Student: The target is a Roadblock/LAMTOR2 domain-containing protein from a Planctomycetota bacterium: MDEILVQLNRVRGVGGSLLCSADGLPIATALREGADESRLAAAVASLVESASRMASMLQLGSVASTAATSDTGSILLLAAGNAYLVIVADPAANLALLQLEAKPFVERIAQRLSL

The starting binder is a nanobody, numbered sequentially along its chain: QVQLVETGGGLVQAGGSLRLSCAASGRTSGIAKVAWFRQAPGTEREFVALIIGGTFIYYADSVKGRFVISRDNDKNMAYLQMNSLKSEDTAIYYCGAGRKAHLDLEDLMKDMDYWGQGTQVTVSS

Predicted structure:
Amino acid sequence: MDEILVQLNRVRGVGGSLLCSADGLPIATALREGADESRLAAAVASLVESASRMASMLQLGSVASTAATSDTGSILLLAAGNAYLVIVADPAANLALLQLEAKPFVERIAQRLSL
Amino acid sequence: QVQLVETGGGLVQAGGSLRLSCAASGRTSGIAKVAWFRQAPGTEREFVALIIGGTFIYYADSVKGRFVISRDNDKNMAYLQMNSLKSEDTAIYYCGAGRKAHLDLEDLMKDMDYWGQGTQVTVSS
Repeated sequence: MDEILVQLNRVRGVGGSLLCSADGLPIATALREGADESRLAAAVASLVESASRMASMLQLGSVASTAATSDTGSILLLAAGNAYLVIVADPAANLALLQLEAKPFVERIAQRLSL
Repeated sequence: QVQLVETGGGLVQAGGSLRLSCAASGRTSGIAKVAWFRQAPGTEREFVALIIGGTFIYYADSVKGRFVISRDNDKNMAYLQMNSLKSEDTAIYYCGAGRKAHLDLEDLMKDMDYWGQGTQVTVSS
């Protein structure tokens, strides 16, 4: 699993990646050294829950992706089966393009987890 | 230290159902994942089902749609509901538990830090 994330990190603008469960447990990781993957996974789960609640309130259906953007970078969250792929992106990254380029990796993760 | 005890094995007719339980005791707050494995005579232990946390579930192809893994964290219990049983499901069933949520699909048995002693399931035709 980690090898798929390492390959994803080679995409331009990606500075790290994490695969986590919906309840905030790190399943696979390719984050920079020193990152607290457990706390990040828990925070991601909270963000997804809030986004899903807002989507439900507005009758928008299930959430396919979530993003948070700051001056120094972005986080892009993509649903991957019953897990979430978290991408840490550089400040100059084009998130729409990154989401398109991440699609084959999401599909590879889902395929490996169908075994 | 964590101790795992499987219960619920027995003799069942083909097409029937059986529910296995795995009770954990000791320092159970550190258990991130629970899995079921099985071993038939003359074979190696094989993966059956895995749950990470309370929501991430993964099954072997041979049991998909027939078996359901679940977990009750308040009771430190994991369960394997086995439906539509076949003679090839006859085996000793073991629960394993891991401290890390990290998943190594190449060697799921090596991911487990603790093992139970097993419970026999026998499916008669």

How does it sit?

Tutor: Its CDR2 lies against the target's D23, L25, I27, N82, A83 and L113. Its CDR3 pairs backbones with the target's P26 and I27 and reaches M1, D2 and R112. All structures and outcomes here are computed predictions about the interface, not measurements.

Student: That's our baseline, then. Its F56 packs against the target's I27, N82, A83 and L113, I57's backbone bonds to N82, and L105 touches M1 and R112. Could F to Y at position 56, I to V at 57 and L to M at 105 boost binding?

Tutor: No, they likely reduce it greatly. No reliable pose emerges, and no single substitution can be blamed.

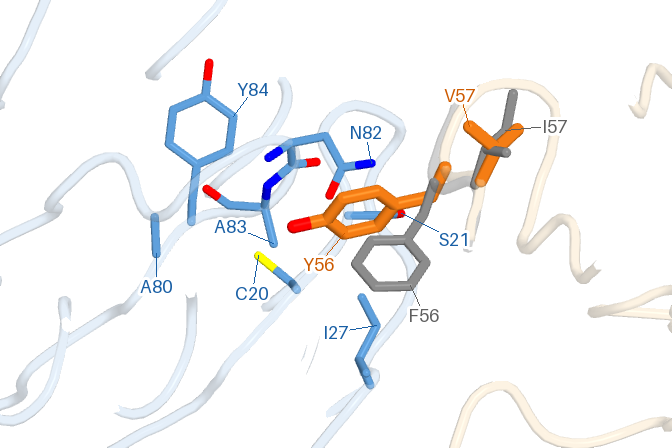
F to Y at 56 and I to V at 57 near the target's I27, N82 and A83, with old side chains gray, new ones orange and target residues blue. The close-ups each come from a single predicted structure, whose polar contacts are dashed; only those that persist from model to model count as bonds in the text.

Student: Binder G53 grazes the target's D23 and L25, Y59 has no steady contact, and L105 meets M1 and R112. Do G to R at position 53, Y to L at 59 and L to I at 105 disrupt association?

Tutor: Yes, severely, in the prediction, leaving no dependable pose. Arginine may not fit where glycine sits, but that isn't tested alone.

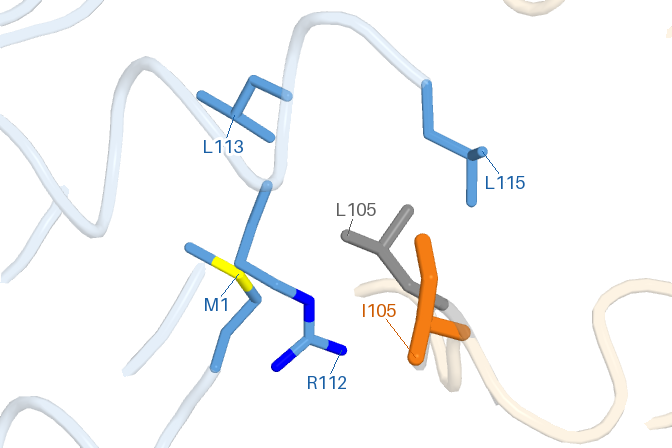
L to I at 105, near the target's M1 and R112.

Student: Take F to S at position 56 alone, replacing the ring against the target's I27 and L113. Does this candidate retain, exceed or fall short of the baseline's binding?

Tutor: It is predicted to fall far short, with no settled pose. Small, polar serine presumably leaves that greasy patch unfilled.

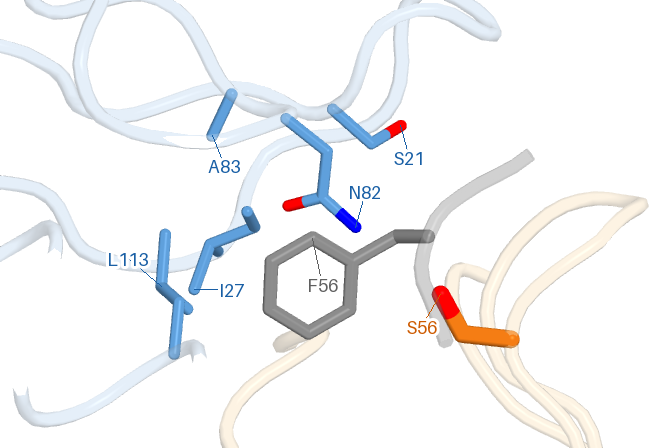
F to S at 56, with the target's I27, A83 and L113.

Student: Binder H102 bonds to the target's D2 and P26, L105 touches M1 and R112, and binder M112 has no steady contact. Would you expect H to Y at position 102, L to I at 105 and M to I at 112 to help engagement?

Tutor: No, they should hinder it badly. With no trustworthy pose, the cause stays open.

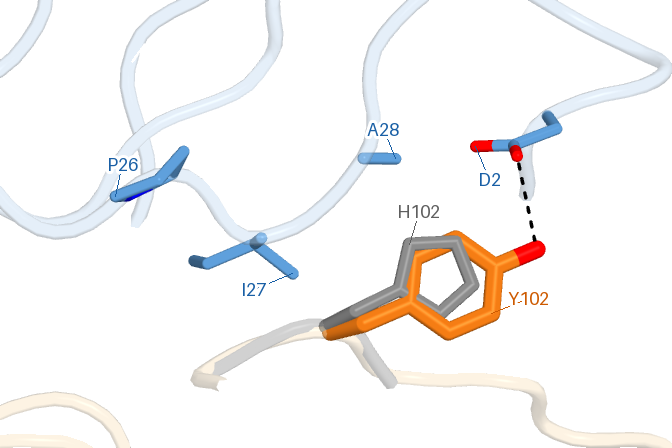
H to Y at 102, near the target's D2 and P26.

Student: How's binding affected by L to V at position 105, between the target's M1 and R112?

Tutor: Negatively, by prediction. Valine keeps R112 but loses M1, probably for lack of reach, and binder I52 loses the target's L25.

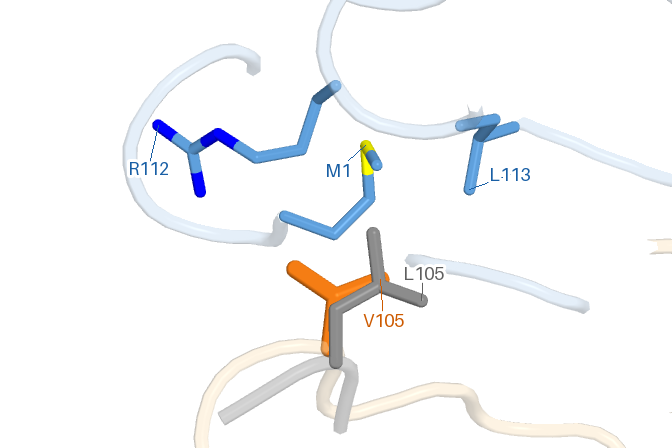
L to V at 105, with the target's M1 and R112.

Student: Binder A101 rests on the target's L25 and P26. Rate A to I at position 101.

Tutor: Very harmful, most likely. No convincing pose forms, suggesting too little room for a bulky, branched side chain.

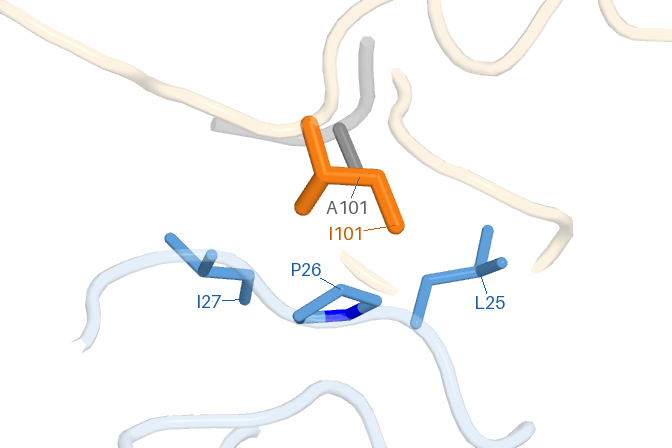
A to I at 101, near the target's L25 and P26.

Student: Could L to F at position 105, beside the target's M1 and R112, boost binding?

Tutor: No, it likely reduces it. The ring keeps M1 but loses R112, while binder H102 trades packing on D2 for I27. Leucine's shape seems to bridge M1 and R112 better than either valine or phenylalanine.

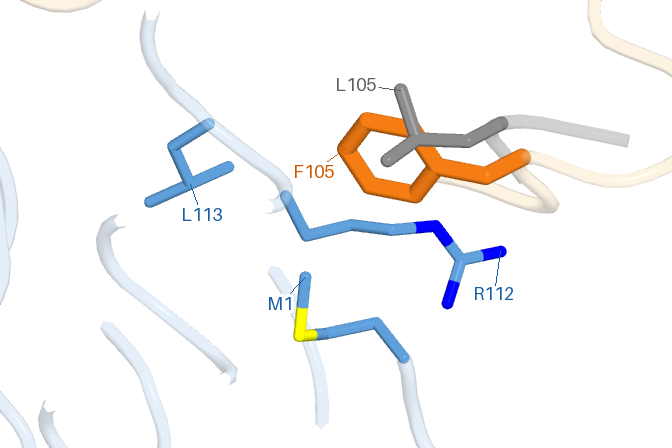
L to F at 105, with the target's M1 and R112.

Student: Binder Y58 leans on the target's L113. Does Y to L at position 58 disrupt association?

Tutor: No, predicted association is promoted. Leucine touches both L113 and L115, perhaps nestling between them better than a flat ring. This becomes the baseline.

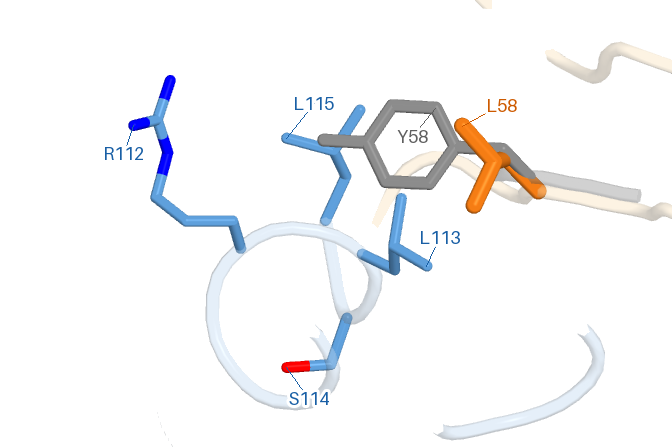
Y to L at 58, with the target's L113 and L115.

Student: Binder F56 covers the target's I27 patch, L58 touches L113 and L115, and Y59 brushes L115. How does a candidate with F to N at position 56, L to V at 58 and Y to R at 59 compare?

Tutor: It should fall far short, and has no reliable pose. Losing F56 could suffice, judging by serine, though the others may contribute.

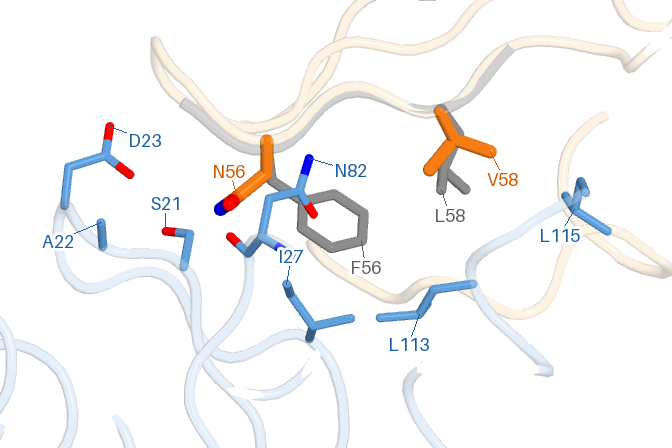
F to N at 56 and L to V at 58, near the target's I27, N82 and L113.

Student: Binder A32 skims the target's L25, I57 bonds to N82, and H102 to D2 and P26. Would A to D at position 32, I to N at 57 and H to W at 102 help?

Tutor: No, they should hinder engagement greatly. N57 keeps the backbone bond, but W102 loses histidine's bonds and rests on the target's T29, while D32 puts charge against nonpolar L25. Either could be costly.

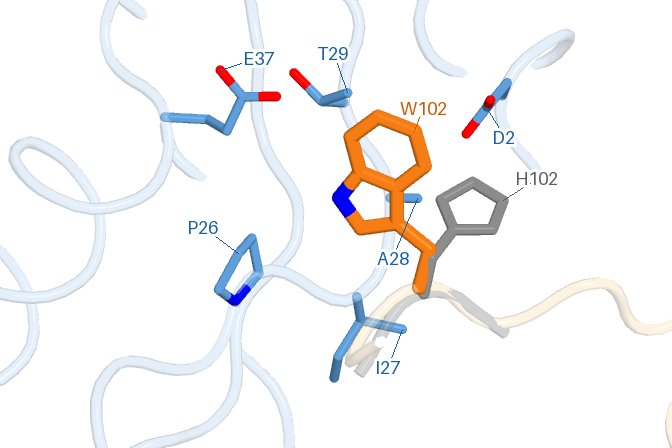
H to W at 102, with the target's D2, P26 and T29.

Student: Binder I52 and A101 both touch the target's L25, while E106 now has no steady partner. How's binding affected by I to L at position 52, A to S at 101 and E to Y at 106?

Tutor: Positively, the prediction says. L52 adds the target's I27, S101 packs against P26 and bonds to its backbone, and Y106 hydrogen-bonds to E3 and R112. Serine plausibly offers a hydroxyl without isoleucine's bulk. Credit can't be divided, and all three join the baseline.

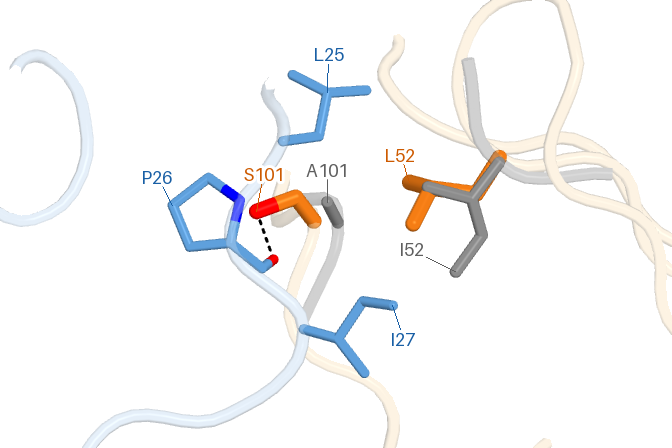
A to S at 101 and I to L at 52, with the target's L25, P26 and I27.

Student: Binder L58 touches the target's L113, L103 packs and pairs backbones with I27, and Y106 bonds to E3 and R112. Rate L to P at position 58, L to M at 103 and Y to R at 106.

Tutor: Very harmful, most likely. P58 hardly reaches L113, M103 keeps only the backbone pairing, and R106 may be repelled by the target's R112. Binder I57 also loses its N82 bond.

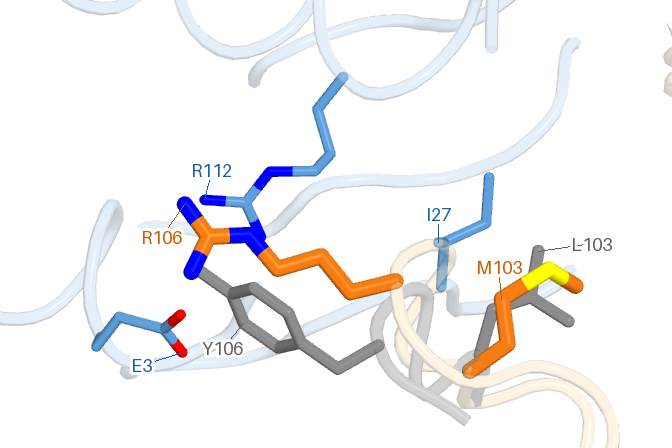
Y to R at 106 and L to M at 103, with the target's E3, I27 and R112.

Student: Could L to F at position 103, against the target's I27, boost binding?

Tutor: Yes, it likely does. Phenylalanine keeps both I27 contacts and reaches L113, apparently spanning the two hydrophobic residues. Binder D104 gains a salt bridge to R112 and a bond to M1's backbone, and D61 meets L115, although L105 and Y106 each lose an R112 contact. This is the new baseline.

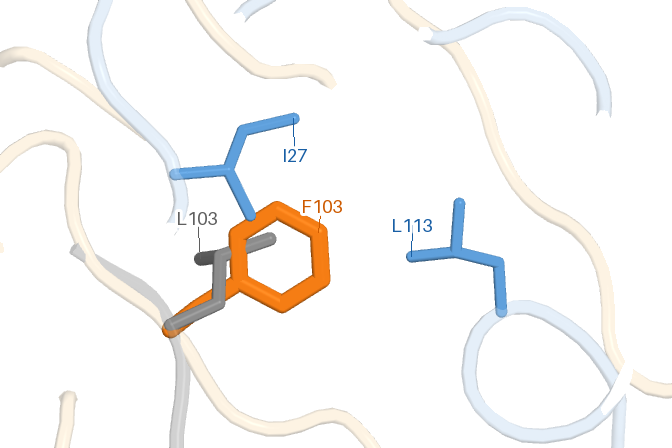
L to F at 103, with the target's I27 and L113.

Student: Binder L52 lies on the target's L25 and I27. Does L to E at position 52 disrupt association?

Tutor: Yes, drastically, as modelled, with no credible pose. Burying a charge against those nonpolar side chains is probably too costly.

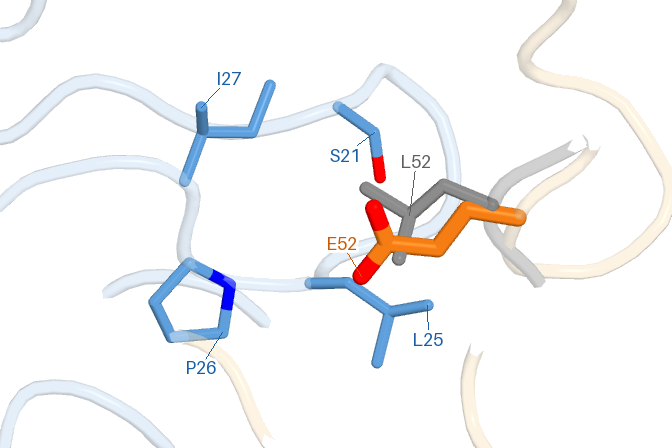
L to E at 52, near the target's L25 and I27.

Student: Binder F56 fills its patch, now including the target's S21. H102 touches I27 and A28 and bonds to P26 and E37. Y106 packs against R112 and L115 and bonds to the Q111 and S114 backbones. Do F to L at position 56, H to V at 102 and Y to W at 106 retain the baseline's binding?

Tutor: They are predicted to fall far short, without a dependable pose. An aromatic anchor and two hydrogen-bonding side chains change together, so the cause is unresolved.

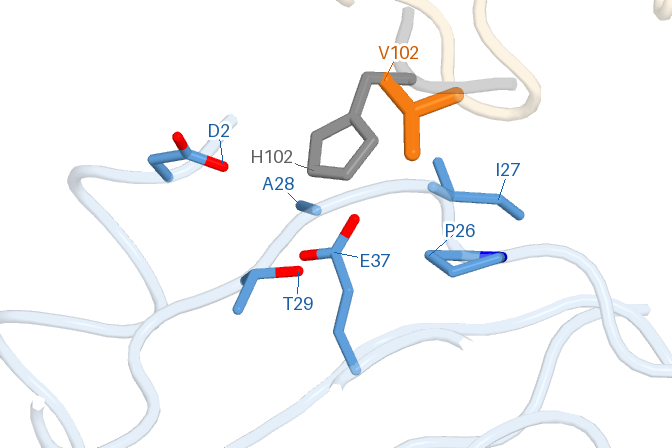
H to V at 102, near the target's P26, A28 and E37.

Student: Binder L105 now lies along the target's L113, S114 and L115. Would L to F at position 105 help in this setting?

Tutor: No, it should hinder engagement greatly. The ring keeps only L115, and binder T55, D61 and Y106 lose bonds to D23, L115 and Q111 respectively. Its bulk may unseat the wider interface.

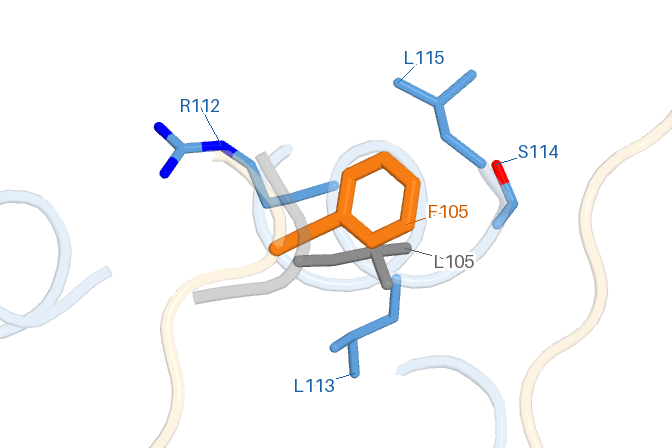
L to F at 105, with the target's L113, S114 and L115.

Student: How's binding affected by F to T at position 56, amid the target's S21, I27, N82, A83 and L113?

Tutor: Very negatively, in the prediction, and no firm pose appears. Like serine, threonine seems too small and polar to replace the ring.

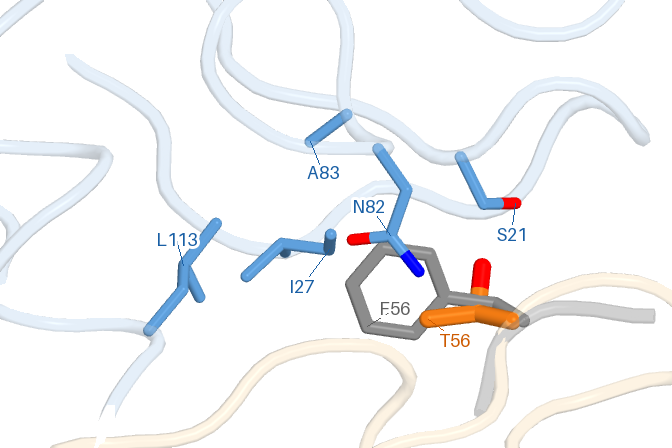
F to T at 56, near the target's I27, A83 and L113.

Student: Binder Y106 contacts the target's Q111, R112, S114 and L115. Rate Y to E at position 106.

Tutor: Harmful, most likely. Glutamate forms a salt bridge with R112, but that apparently can't repay losing two bonds to the backbone and the L115 packing.

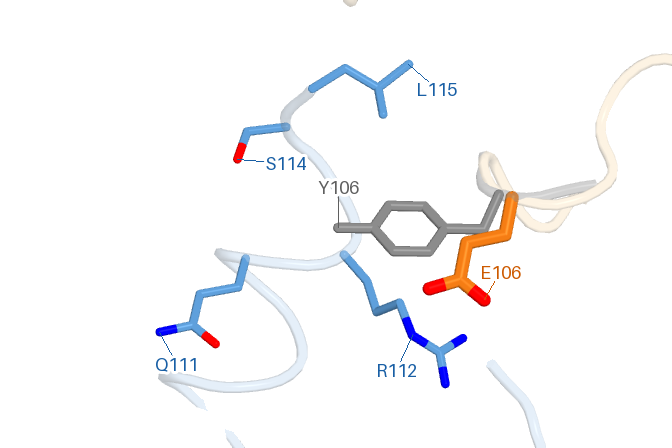
Y to E at 106, with the target's Q111, R112, S114 and L115.

Student: Could L to V at position 52, over the target's L25 and I27, boost binding?

Tutor: No, it likely reduces it. Valine only grazes L25 and misses I27, so length seems to matter alongside hydrophobicity. Binder S101 also loses its packing against P26, and Y106 its Q111 bond.

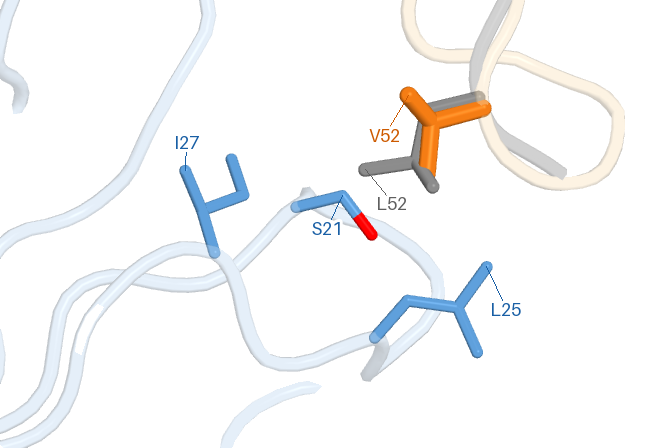
L to V at 52, with the target's L25 and I27.

Student: Which design comes out best?

Tutor: The one carrying L52, L58, S101, F103 and Y106, whose predicted interface is confident and far better than the start's: QVQLVETGGGLVQAGGSLRLSCAASGRTSGIAKVAWFRQAPGTEREFVALILGGTFILYADSVKGRFVISRDNDKNMAYLQMNSLKSEDTAIYYCGAGRKSHFDLYDLMKDMDYWGQGTQVTVSS

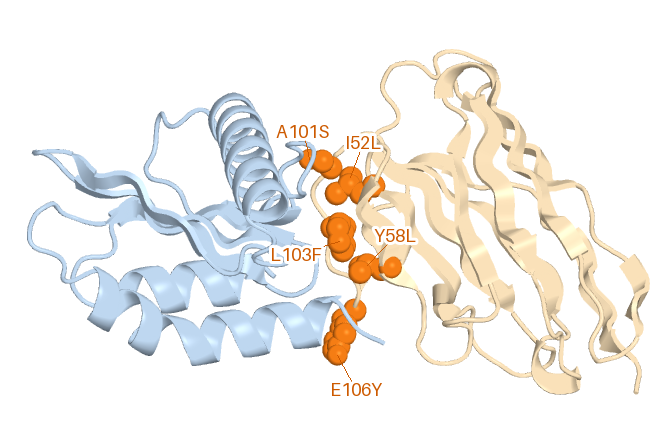
The final complex, with the target pale blue, the binder pale orange and side chains differing from the start as orange spheres.

Student: So what does this target want?

Tutor: The predictions favor well-fitted hydrophobic cover over its L25, I27, L113 and L115: binder phenylalanines at 56 and 103, and leucines at 52, 58 and 105. They favor a small residue at 101 and a tyrosine at 106 that both packs and bonds to the target's backbone. In the best model, binder H102 and F103 pair backbones with the target's P26 and I27, while G54, T55, I57 and D104 hold its D23, N82 and R112.

They disfavor small polar residues at 56, charge or a shorter chain at 52, branched bulk at 101, valine or phenylalanine at 105, and trading Y106 for a salt bridge. Replacing H102 and putting positive charge beside the target's R112 also look risky, though both appear only alongside other substitutions.